User: A phenylalanine sits on a loop between strands in my target, the WGR domain-containing protein from Rickettsiales endosymbiont of Trichoplax sp. H2. How does my helical minibinder meet it?

Target, possibly a single domain: MNIKNQLPAIESIKWKRYKFESENRYYVIILQQNLFHEWSIIKYYGGKFNKLGNMKIEICDSYEDAQNKIEKLQNKRKSRKYILKNTKKGKLGINFEKTNLFTGNMV

Starting binder: SNLSPNAKIVGEKLIERIQAQPPGLGLTEDQMKRRAKAELKLVRKRLPGAITDKEFRMLIRLANEAAREAAAQ

Co-folded model of the target and the binder:
């Protein structure tokens, strides 16, 4: 079975990440394409101070469908007193302007 | 690495997704590992027989290594 044509190239420039935090909990939403180029929403959530967090993935009908669903998820987090945090902090810690790993200038 | 051509393609695409994340995302190594495993399971579901059980386990290990490297940056 030749699978090369069934795993198309990605459109990473449209990928987005939203990190929400409350006092003791986190909720991370990732918009990305899966290996089959389908738009999907990946949700990571749990308590900040343990290793029990959950992950759920929803495959969306389109980029626009995914954007609408993300808007609903964001509104729900705001109503539950979560605060949207800057996503530039993290284990990667890489200054986006100083690296080509995540731009179209990389090969 | 003793991977078939199909397994190499899956591995390359999966590692691209792990490495394509914007800086400062804040995902933990475990979160990246869980995502990678879910993607590999989707390959087995959508393309039955494309990779062997042994190749699936090898790709998990390769993805885990990529997640560790990405988390350390």
């Amino acid at each position: 079975m030749n699978i090369k044509n069934q795993l198309p190239a990605i459109e990473s420039i449209k990928w987005k990440r939203y990190k929400f935090e409350s006092e003791n909990r986190y909720y991370v939403i990732i918009l990305q394409q899966n290996l089959f180029h389908e738009w999907s929403i990946i949700k990571y959530y749990g308590g900040k101070f343990n290793k029990l967090g959950n992950m759920k993935i929803e495959i969306c009908d389109s980029y626009e469908d995914a954007q609408n669903k993300i808007e609903k998820l964001q509104n729900k987090r705001k109503s539950r007193k979560y605060i949207l945090k800057n996503t530039k902090k993290g284990k990667l810690g890489i200054n986006f302007e100083k690296t080509n790993l995540f731009t179209g200038n990389m090969v | 690495s003793n991977l078939s051509p199909n397994a190499k393609i899956v591995g390359e695409k999966l590692i691209e997704r792990i490495q394509a994340q914007p800086p400062g995302l804040g995902l933990t190594e475990d979160q990246m590992k869980r995502r990678a495993k879910a993607e590999l399971k989707l390959v087995r579901k959508r393309l039955p027989g494309a990779i062997t059980d042994k190749e699936f386990r090898m790709l998990i290990r390769l993805a885990n290594e990529a997640a560790r490297e990405a988390a350390a940056q």

Model: That is target F36, which meets binder L42, V43, R46 and L47. The binder's first helix runs past target I3, L7 and W15, while its second crosses I42, Y44 and M55. All structures and outcomes here come from computation, not from experimental measurement.

User: What happens with G11->L and P22->K, both in the binder's first helix?

Model: The variant ranks higher than the start and becomes the running best. L11 reaches target F102, where glycine had no steady partner, while K22 gives up proline's contact with target R17. The pose shifts, bringing binder I15 against target L101 and binder E16 against F96. Added hydrophobic contact may help, but neither mutation can be credited alone.

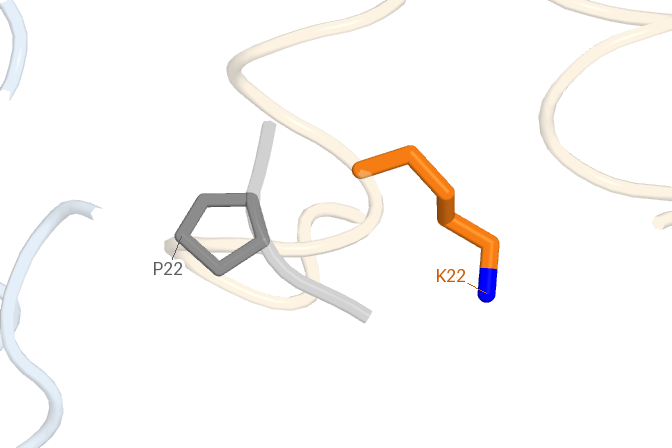
P22->K, with the old binder laid onto the new pose and no target residue near enough to draw; close-ups show old side chains gray, new ones orange and target residues blue. Here and below, any dashes link polar atoms that lie close in one sampled model; only those that persist from model to model count as bonds in the text.

User: And E12->Q, next door?

Model: It is predicted to be neutral. Glutamine rests against target F102, whereas glutamate had no steady contact, but this is not enough to change the running best.

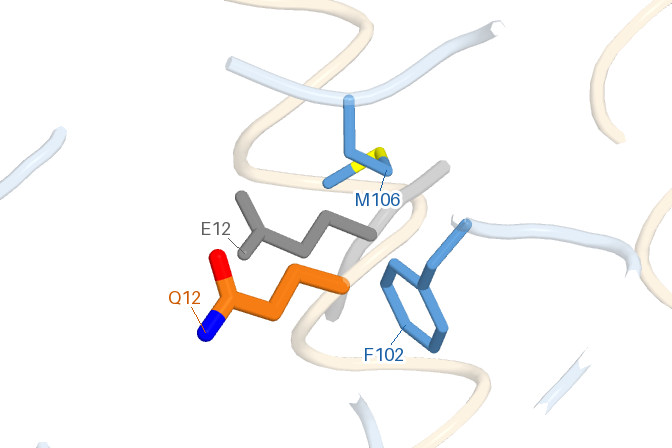
E12->Q with target F102 and M106.

User: What about R34->L in the second helix?

Model: The rank hardly moves. Leucine keeps the contact with target M55 but loses N54 and the hydrogen bond to the G53 backbone, which therefore seems dispensable. R34 stays.

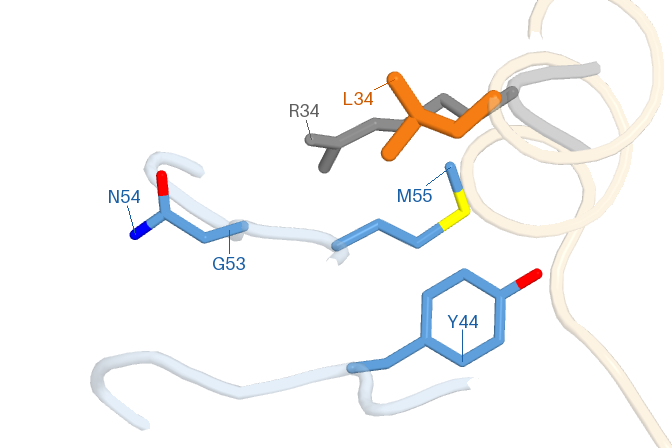
R34->L with target Y44, G53, N54 and M55.

User: How do E16->D and E39->K fare together?

Model: They bring a large predicted loss, and the complex can no longer be modelled reliably. E16 had lain against target I10 and F96, and E39 against N34 and L35, bonding to the L35 backbone. Lysine cannot accept a hydrogen bond as glutamate can, and aspartate has less reach, so either could be responsible.

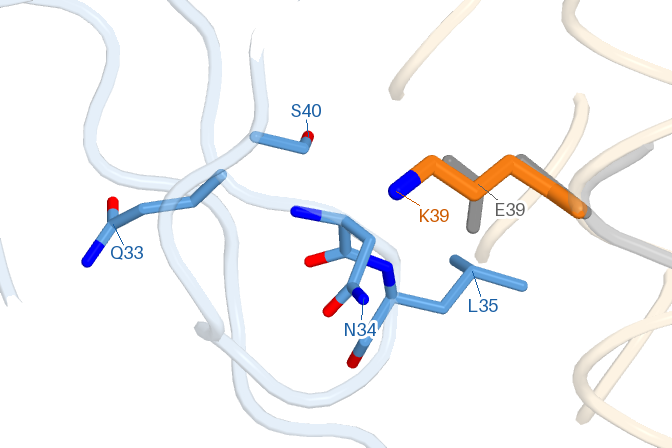
E39->K laid onto the earlier pose, with target Q33, N34, L35 and S40.

User: Does L47->M, in the loop after that helix, matter?

Model: It ranks level with the running best and is set aside. Methionine retains target I3 and F36 while losing Q6, suggesting that either hydrophobic side chain suits this patch.

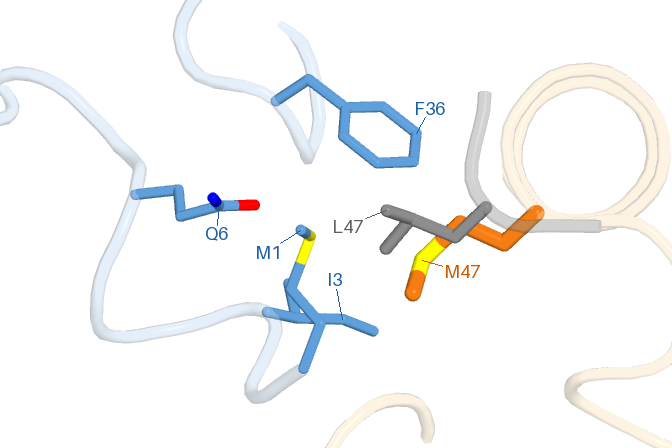
L47->M with target M1, I3, Q6 and F36.

User: What about E39->V with R46->D?

Model: This variant ranks far lower, with no dependable pose. Valine cannot make E39's side-chain hydrogen bond. R46 had covered target F36 and formed a salt bridge with E38, which aspartate would probably repel. Both explanations are plausible, and the pair does not separate them.

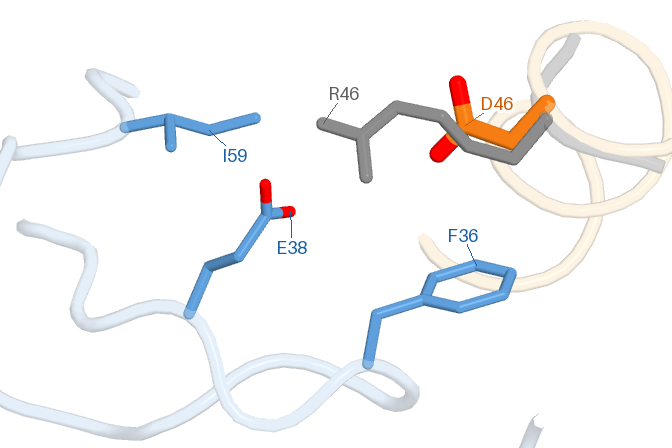
R46->D laid onto the earlier pose, with target F36, E38 and I59.

User: And E16->K with A50->V?

Model: Together they are predicted to be neutral and are not kept. K16 loses target I10 and F96, while V50, in a loop, settles against target I3, which alanine only grazed. The effects could cancel, but this tolerance at 16 casts more suspicion on E39->K in the earlier pair.

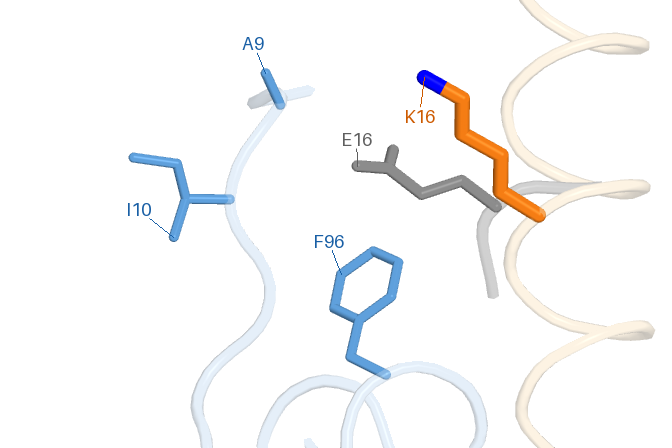
E16->K with target A9, I10 and F96.

User: What does A50->Q do alone?

Model: It yields neither a predicted gain nor a loss. The longer side chain reaches target M1 and I3, but covering more of this chain end apparently adds little.

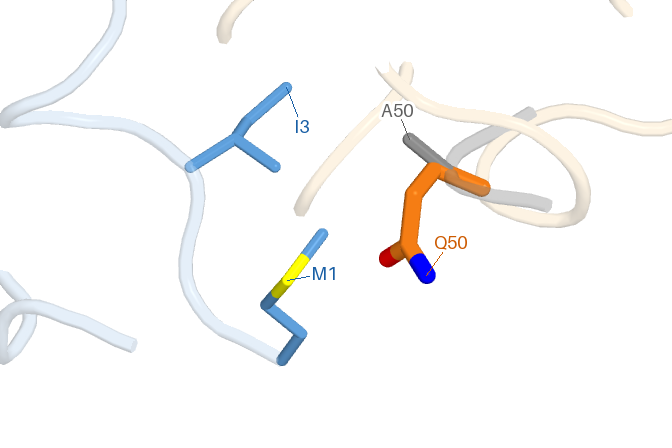
A50->Q with target M1 and I3.

User: Back in the first helix, how about A20->V?

Model: The ranking is essentially unchanged. Valine keeps target W15 and adds S12, while binder Q21 loses its hydrogen bond to target Q32, possibly an even trade.

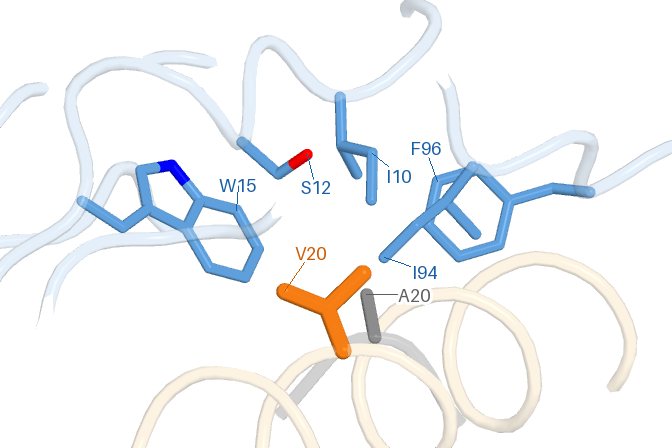
A20->V with target I10, S12, W15, I94 and F96.

User: And Q19->E?

Model: This mutation is predicted to be neutral. Glutamate loses glutamine's contact with target F96. A charge may sit less comfortably against that ring, but the contact seems to count for little.

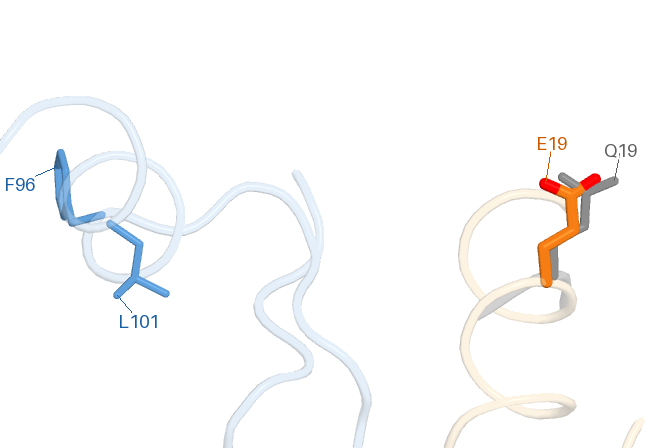
Q19->E with target F96 and L101.

User: What about P23->E, near that helix's end?

Model: It ranks higher and joins G11->L and P22->K in the running best. Proline only brushed target K91 and I94, whereas E23 hydrogen-bonds to K91 through its backbone, and binder L25 gains target K89. Removing proline's ring may let the backbone fit this lysine-rich stretch, where a negative charge could also help. The gain comes despite lost contacts with target F96, L101 and F102.

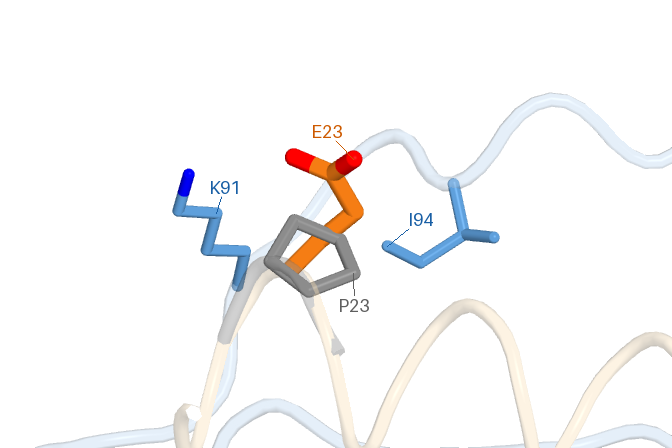
P23->E with target K91 and I94.

User: How do G24->W and R46->F do?

Model: The pair is predicted to be deleterious. W24 spreads across target W15, K16, Q32, K89, G90 and I94, making hydrogen bonds where glycine scarcely made contact. F46 keeps target F36 but cannot form the E38 salt bridge. The pose shifts, and binder N6 loses target M1 and I3. The added bulk, the missing charge or both may outweigh the new contacts.

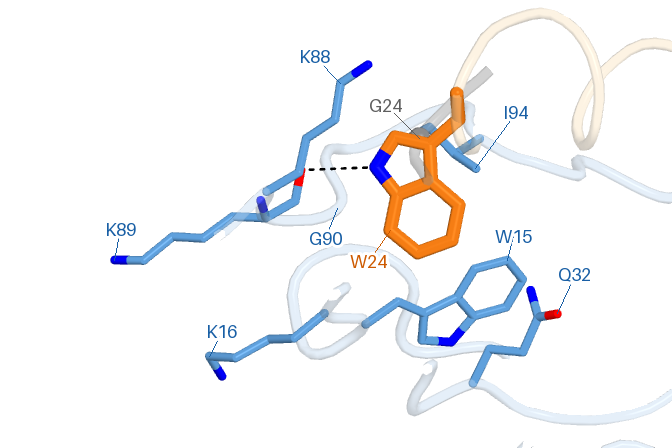
G24->W with target W15, K16, Q32, K88, K89, G90 and I94.

User: And L25->Y with Q31->N?

Model: A large predicted loss follows. L25 had nestled among target W15, K16, R17 and K89, its backbone bonded to R17. In the shifted pose, tyrosine lies against target E21, Y26 and K48 instead. N31 still touches target Y44 but loses the backbone hydrogen bond to it. Tyrosine may be too large for leucine's niche, though N31 could contribute.

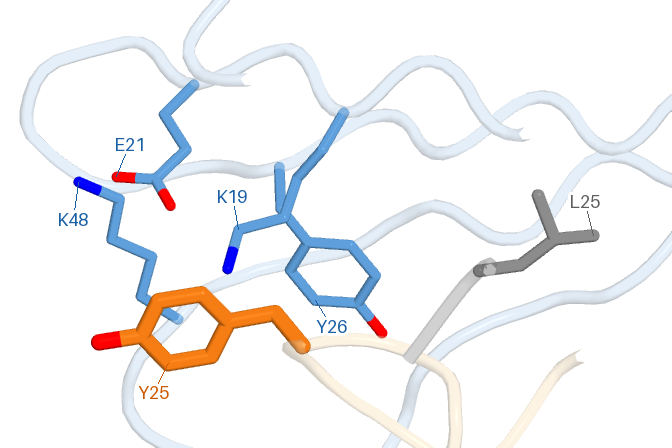
L25->Y with target K19, E21, Y26 and K48, the old binder laid onto the new pose.

User: What about K8->Q, early in the first helix?

Model: It ranks about the same. Lysine had no steady partner and glutamine only skims target M106, so this position appears peripheral.

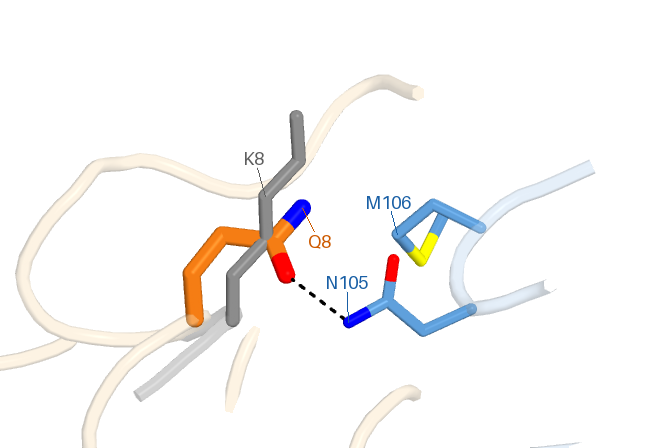
K8->Q with target N105 and M106.

User: And I15->V?

Model: The prediction is neutral, so I15 stays. Valine contacts target T99 and F102, whereas isoleucine only grazed T99 in the running best. The contacts do not explain why the rank holds still.

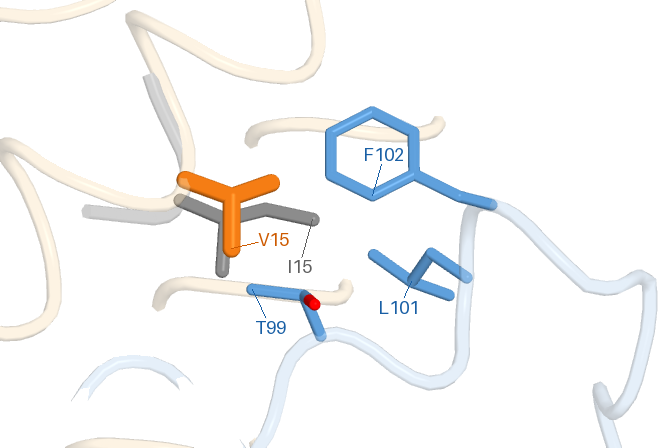
I15->V with target T99, L101 and F102.

User: What comes of E12->R with L25->K?

Model: The variant ranks lower. R12, replacing a glutamate with no steady contact, only brushes target M106 and V107. K25 abandons leucine's niche and barely reaches target R17 as the pose shifts. Repulsion from target K16, R17 and K89 is a plausible cause, although R12 is not ruled out.

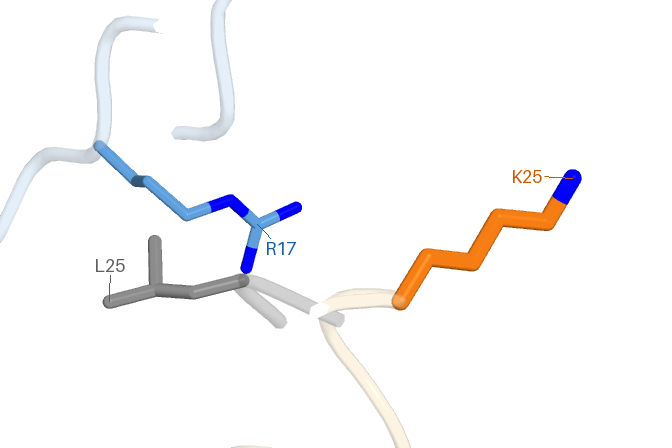
L25->K with target R17, the old binder laid onto the new pose.

User: How about R35->I in the second helix?

Model: This is a predicted gain, and it enters the running best. Arginine rested on target I42, and isoleucine covers both I42 and M55. A branched hydrocarbon probably suits this nonpolar strand surface better than a long, charged side chain. Elsewhere, binder R17 gains target I10 while binder A20 loses W15.

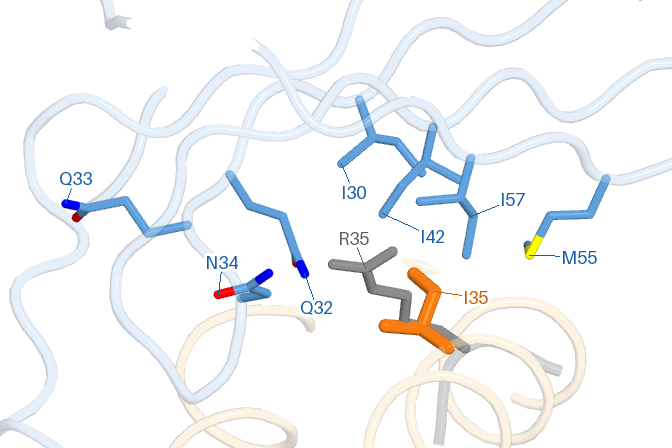
R35->I with target I30, Q32, Q33, N34, I42, M55 and I57.

User: Does E69->R, in the third helix, change anything?

Model: The rank stays much the same. Glutamate scarcely met target N100, and arginine reaches L101, but this outlying contact brings no evident benefit.

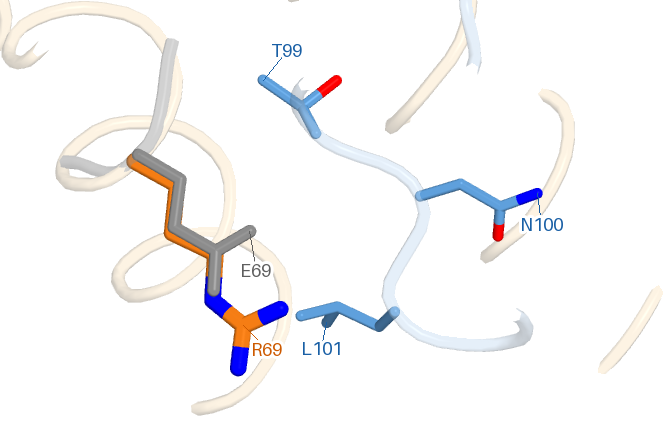
E69->R with target T99, N100 and L101.

User: And N6->M, near the binder's beginning?

Model: It is predicted to be neutral and is not kept. Methionine finds no steady partner, forfeiting asparagine's hydrogen bonds to the backbone of target M1 and I3. Binder I9 and K13 also lose nearby contacts, so this end of the interface appears dispensable.

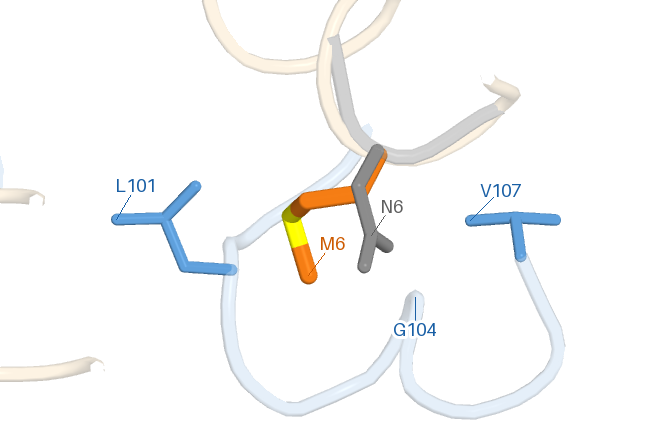
N6->M with target L101, G104 and V107, the old binder laid onto the new pose.

User: Which design is best overall, and what does this target want?

Model: The best carries G11->L, P22->K, P23->E and R35->I. It ranks far higher than the start, with a confidently predicted interface, though actual binding is unknown.

Final binder: SNLSPNAKIVLEKLIERIQAQKEGLGLTEDQMKRIAKAELKLVRKRLPGAITDKEFRMLIRLANEAAREAAAQ

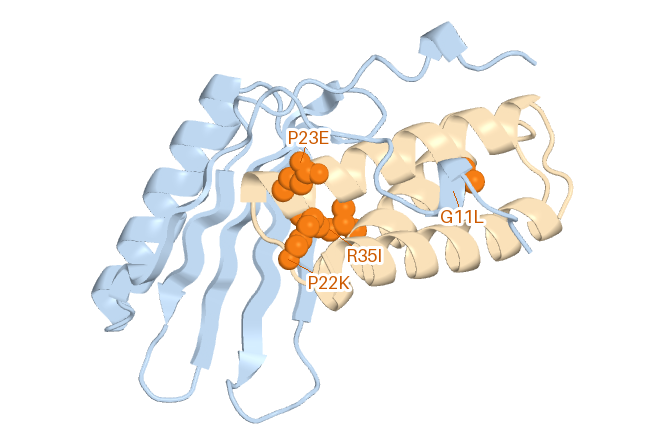
The final complex, with the target pale blue, the binder pale orange and side chains that differ from the start as orange spheres.

The predictions favor a branched hydrophobic residue at binder position 35, over target I42 and M55, and glutamate rather than proline at 23, beside target K91. Each improves the rank alone. L11 and K22 help as a pair, though neither has a steady contact in the final model.

They also favor keeping leucine at 25, between target W15 and its basic neighbors, glutamate at 39, by the target L35 backbone, and arginine at 46, pairing with target E38. That evidence is less direct, since every change there comes with a second mutation. Binder L42, V43 and L47 supply hydrophobic cover for target F36, and binder R17 bonds to the backbone of target Q33 and N34, though of these only L47 is varied.

The predictions argue against combinations that put bulk at 24, tyrosine or lysine at 25, or remove the charges at 39 and 46. Extra contact at the margins, around target M1, L101 or M106, brings little predicted benefit by itself.